Side-chain replacements in a minibinder against a KTSC domain-containing protein

A tyrosine marked the binding site on the target, a KTSC domain-containing protein from Mycobacteriaceae. It lay on a strand just beyond a loop bearing isoleucine and valine, in a surface that also held acidic residues and a second, more polar loop. All structures and binding outcomes described here were computed rather than measured.

The target sequence was: MKFDDTYFSKEDRYSLGVESTSGRYYASIPVSNGIVDYEEYYELSPAQYREFLADSTAALAFIEACRRHECDGLLLQQPGSNRGTPV

The starting minibinder, of 91 residues, was: SLLRRLLLRKLMVRFFKSVVSLFDNFPDADEVIEALERSFERNPDVKQLFKDILEEFSLDEVEETIRNAAGGNEFITSVIMNYVEEFLRNQ

In the starting model, binder helix 1 lay against the target's Ile35, Val36 and Tyr38 and reached its Gly80 and Asn82, while helix 2 met its Asp5, Phe8 and Glu39. Each mutant was made from the best design so far, the incumbent, and compared with it.

Phenylalanine in place of the binder's Leu22 was predicted to be detrimental to binding. This helix 1 leucine had rested against the target's Tyr38, whereas the mutant could not be placed reliably. The rigid ring may have been too large for the space.

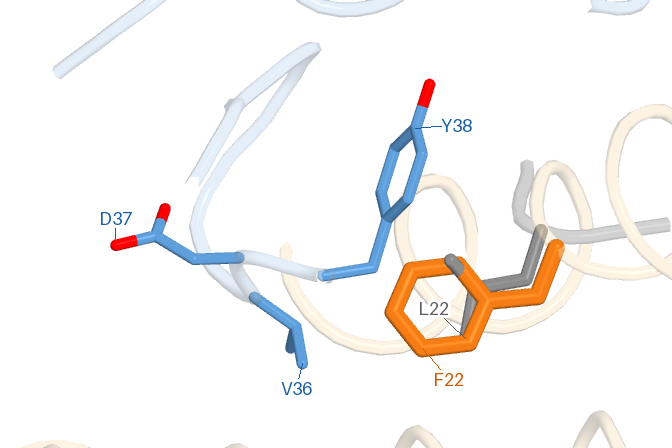
Phenylalanine (orange) in place of binder Leu22 (gray), with the target's Val36, Asp37 and Tyr38 in blue. These views use one predicted model apiece and draw its polar contacts as dashes; a bond that most other predictions lack is treated as absent in the text.

With phenylalanine in place of Asn25 in helix 1, computed affinity declined relative to the incumbent. Asparagine had touched the target's Tyr38 and hydrogen-bonded to the backbone of its Gly80 and Asn82. No dependable pose emerged, but a phenyl ring could not have supplied those bonds, which probably contributed.

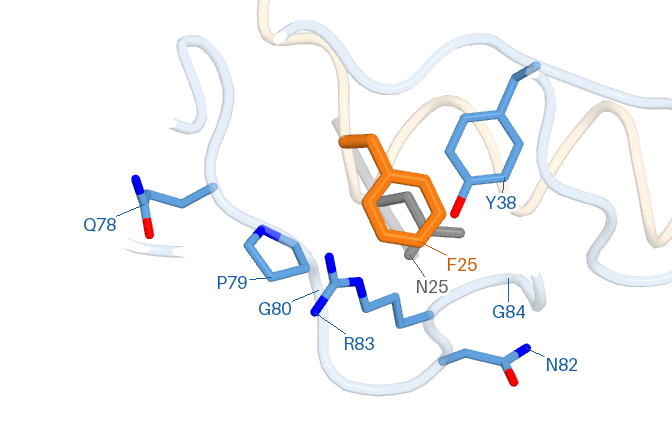
Phenylalanine in place of binder Asn25, with the target's Tyr38, Gly80 and Asn82.

Histidine was tried in place of Phe26, in the loop after helix 1, and modelled binding rose. Histidine kept the contact with the target's Tyr38 but lost that with Gln77, while the binder's Arg38 gained a salt bridge to the target's Glu39. The smaller, more polar ring may have let helix 2 settle more favorably. This mutant became the incumbent.

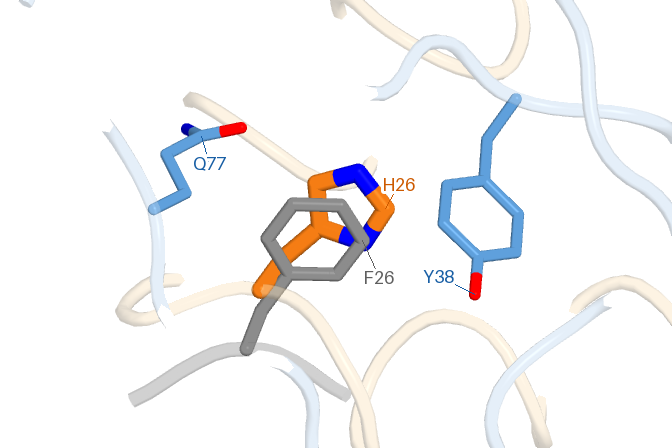
Histidine in place of binder Phe26, with the target's Tyr38 and Gln77.

Leucine in place of Asp24 in helix 1 appeared, when modelled, to impair binding severely. Aspartate had lain against the target's Asn82, and the mutant's position on the target was uncertain. A hydrocarbon side chain was plausibly a poor partner for that polar loop.

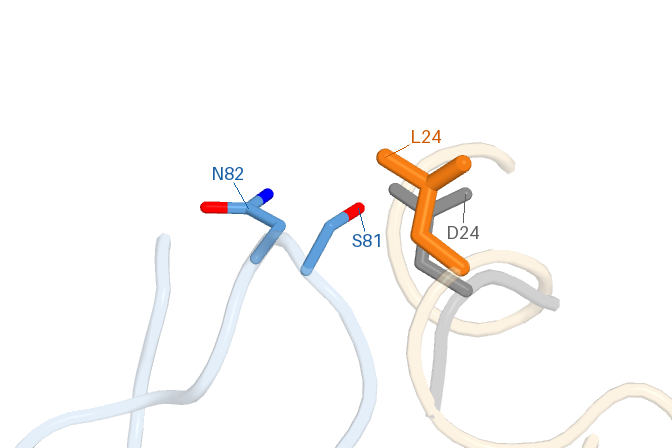
Leucine in place of binder Asp24, with the target's Ser81 and Asn82.

With aspartate in place of the binder's His26, the association was expected to weaken greatly. Histidine had leaned on the target's Tyr38, as phenylalanine had before it. Although the mutant gave no trustworthy complex, the comparison suggested that a ring suited this position better than a short, charged group.

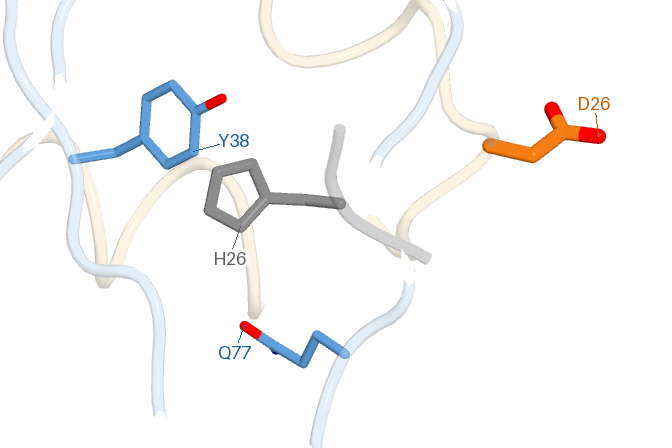
Aspartate in place of binder His26, overlaid on the earlier pose, with the target's Tyr38 and Gln77.

Serine in place of Arg42 in helix 2 was predicted to be highly detrimental. Arginine had formed salt bridges with the target's Asp5 and Glu39, lain against its Phe8 and hydrogen-bonded to its Ser15. The mutant's binding geometry was unresolved, but serine presumably lacked the reach and charge for that network.

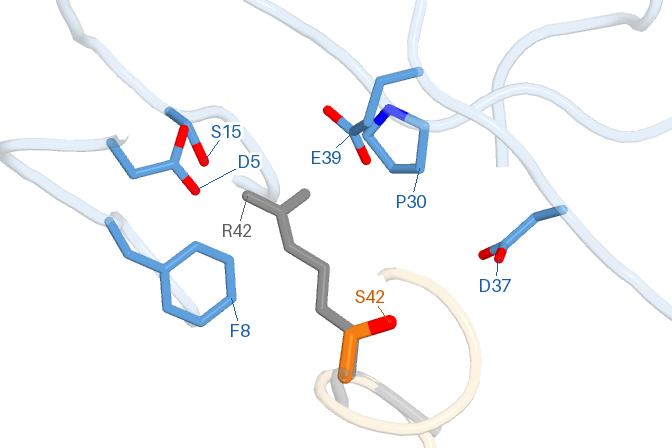
Serine in place of binder Arg42, overlaid on the earlier pose, with the target's Asp5, Phe8, Ser15 and Glu39.

For threonine in place of the binder's Asn25, calculated affinity fell below the incumbent's. Threonine still touched the target's Tyr38, but lost the hydrogen bonds to that residue and to the backbone of Gly80 and Asn82. Polarity alone seemed insufficient without the reach and geometry of the amide.

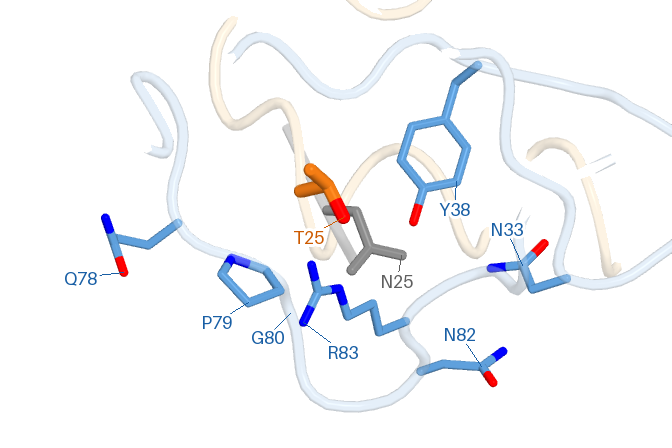
Threonine in place of binder Asn25, with the target's Tyr38, Gly80 and Asn82.

Threonine was tried in place of the binder's Asp24, and binding dropped according to the model. Contact with the target's Asn82 gave way to a glancing approach to its Gly80. Like leucine, this uncharged side chain apparently could not reproduce aspartate's fit against the loop.

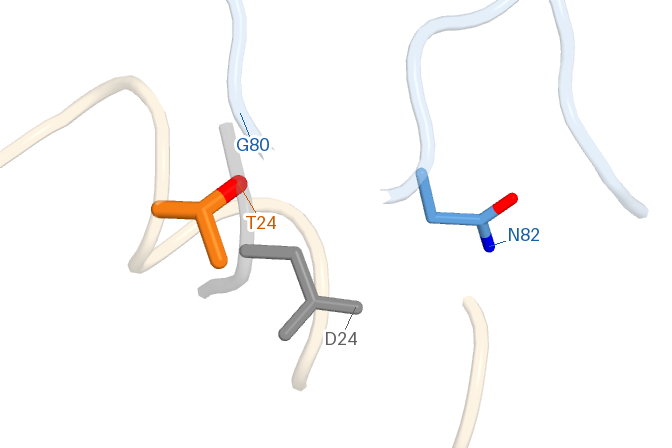
Threonine in place of binder Asp24, with the target's Gly80 and Asn82.

Modelling tryptophan in place of the binder's Arg42 indicated a large impairment of binding, with no convincing placement of the mutant. An indole could in principle have packed against the target's Phe8, but could not have replaced arginine's salt bridges to Asp5 and Glu39.

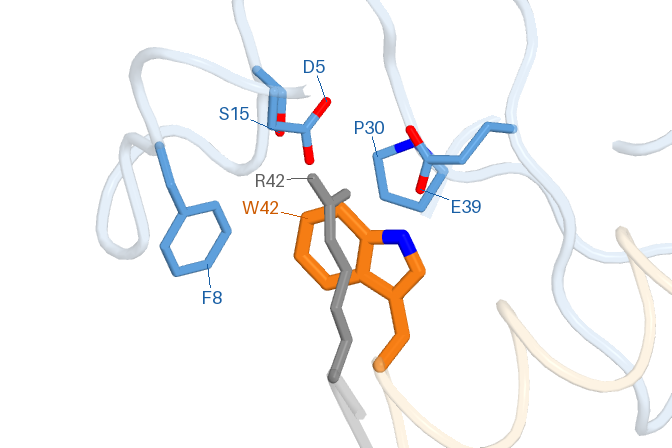
Tryptophan in place of binder Arg42, with the target's Asp5, Phe8 and Glu39.

When glutamate was put in place of the binder's Arg42, binding was expected to weaken. The pose was uncertain, though an acid would probably have been repelled by arginine's former partners, the target's Asp5 and Glu39. The penalty was nevertheless smaller than for serine or tryptophan, so charge alone did not explain the order.

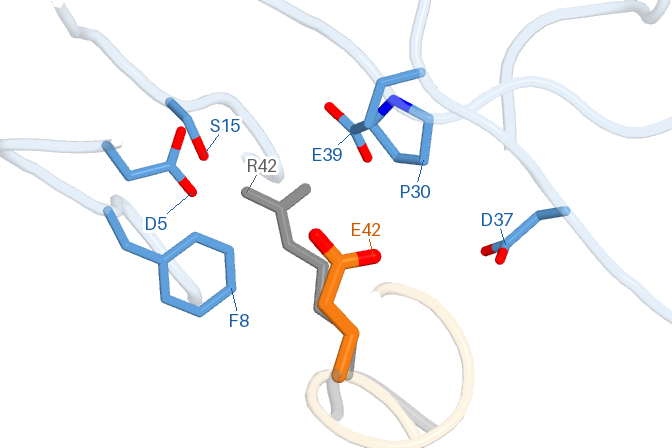
Glutamate in place of binder Arg42, overlaid on the earlier pose, with the target's Asp5, Phe8 and Glu39.

Glutamate in place of Asp28, in the loop between helices 1 and 2, was predicted to be beneficial. The replacement kept the charge and added a methylene group. Neither side chain touched the target consistently, so contacts did not explain the gain. Glu28 joined His26 in the new incumbent.

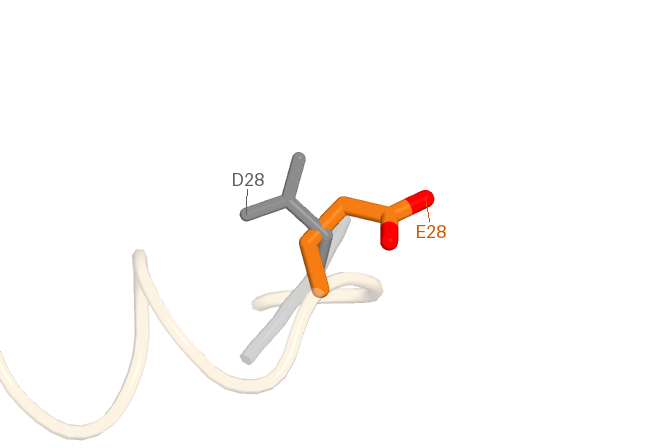
Glutamate in place of binder Asp28, with no target residue close enough to be drawn.

With arginine in place of Asn43, in the loop after helix 2, computed affinity declined. A hydrogen bond to the target's Asp37 became a salt bridge, and the binder's Glu31 gained a hydrogen bond to the target's Gln77. However, the binder's Ser39 lost its bond to Asp37, suggesting that the longer side chain disturbed a better arrangement of small polar groups.

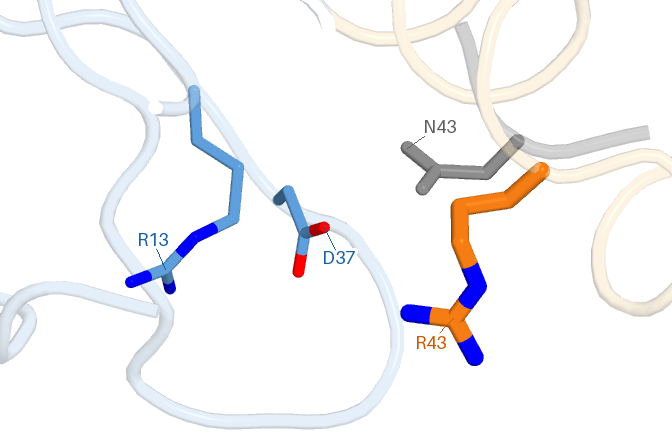
Arginine in place of binder Asn43, with the target's Arg13 and Asp37.

Threonine was tried in place of Ser18 in helix 1, and modelled binding dropped sharply. Serine had nestled against the target's Gly34, Ile35 and Val36, hydrogen-bonding to the backbone of the latter two. Threonine retained a hydroxyl yet yielded no reliable complex, perhaps because there was no room for its extra methyl group.

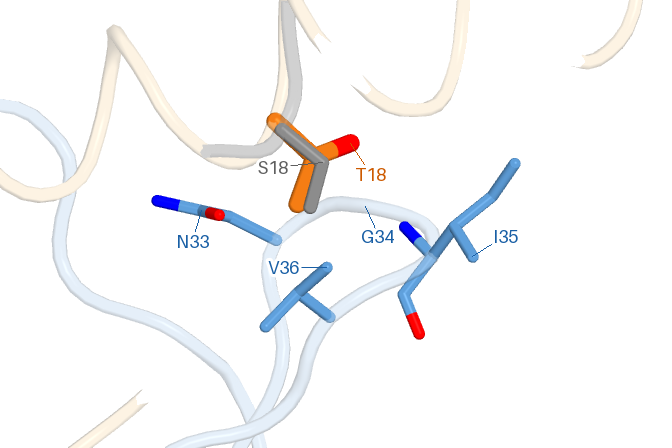
Threonine in place of binder Ser18, overlaid on the earlier pose, with the target's Gly34, Ile35 and Val36.

Glutamate in place of the binder's Asn25 appeared in the model to impair binding greatly. It kept the packing and hydrogen bond with the target's Tyr38 and reached Pro79, but lost the backbone bond to Gly80 and brought its charge close to the target's Glu40. The binder's Arg42 also lost its bond to the target's Ser15. Repulsion and lost bonds probably outweighed the added packing.

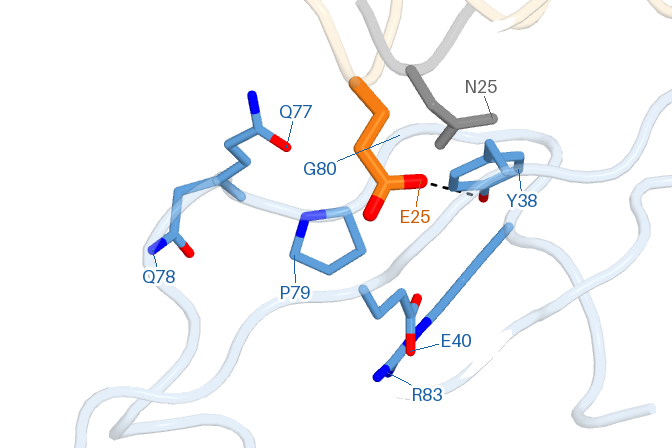
Glutamate in place of binder Asn25, with the target's Tyr38, Glu40, Pro79 and Gly80.

With leucine in place of Phe40 in helix 2, the association was expected to strengthen greatly. Neither residue made lasting contact with the target, but the adjacent binder Ser39 gained a hydrogen bond to the backbone of the target's Asp37. The smaller hydrophobic side chain may have acted indirectly, by adjusting how the helix packed within the binder. This mutant became the incumbent.

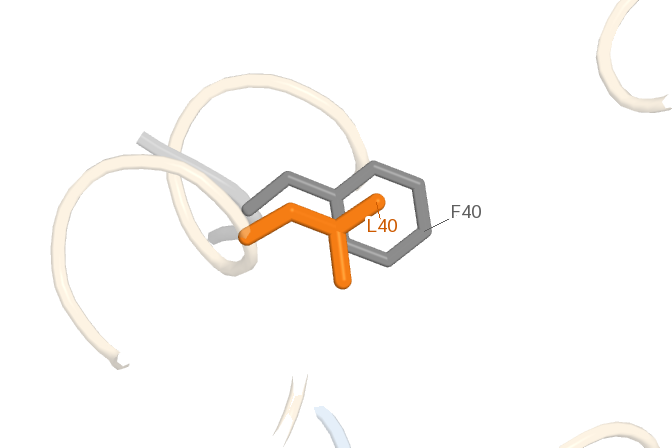
Leucine in place of binder Phe40, with no target residue close enough to be drawn.

Tyrosine in place of the binder's Leu22 was predicted to be strongly detrimental. Leucine had fitted against the target's Val36 and Tyr38, while the mutant had no well-defined pose. As with phenylalanine, aromatic bulk was a likely cause, and the hydroxyl may have added a cost of burial.

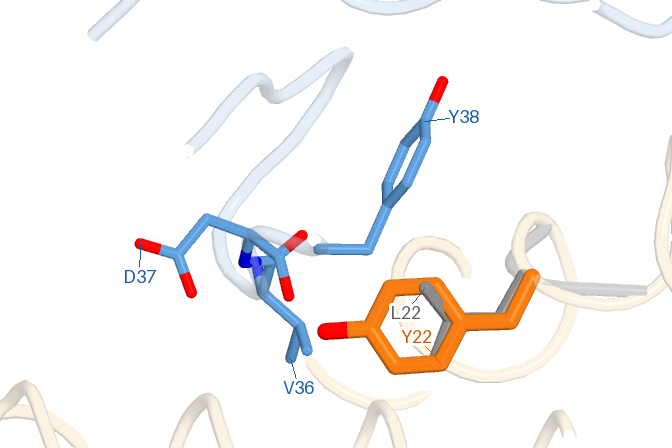
Tyrosine in place of binder Leu22, overlaid on the earlier pose, with the target's Val36, Asp37 and Tyr38.

The best design overall carried histidine in place of Phe26, glutamate in place of Asp28 and leucine in place of Phe40. It ranked far above the start in predicted binding, and its interface was modelled with confidence.

Its sequence was: SLLRRLLLRKLMVRFFKSVVSLFDNHPEADEVIEALERSLERNPDVKQLFKDILEEFSLDEVEETIRNAAGGNEFITSVIMNYVEEFLRNQ

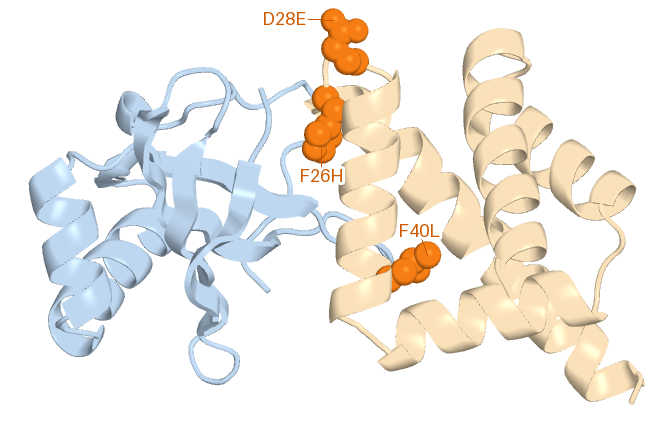
The final complex, with the target pale blue, the binder pale orange and the side chains that differ from the start as orange spheres.

Taken together, the predictions favored a close fit around the target's Ile35, Val36 and Tyr38. In the best design, the binder's Phe15, Leu22, Leu36, Val46 and Leu49 covered this patch with hydrophobic side chains. On the binder, serine was preferred at position 18 to meet the target's backbone, leucine at 22 and a histidine ring at 26. Facing the target's Gly80 and Asn82, the preferred binder residues were aspartate at 24 and the neutral amide of asparagine at 25.

The target's Asp5 and Glu39 were met by positive charge, with the binder's Arg38 finally bridging to both and its Arg42 to Asp5 while resting on the target's Phe8. The target's Asp37 was instead held by the binder's small polar Ser39 and Asn43. Away from direct contact, the predictions favored binder Glu28 and Leu40. They argued against branching at binder position 18, aromatics at 22, acids at 25 or 26, arginine at 43, and every replacement tried for Asp24, Asn25 or Arg42.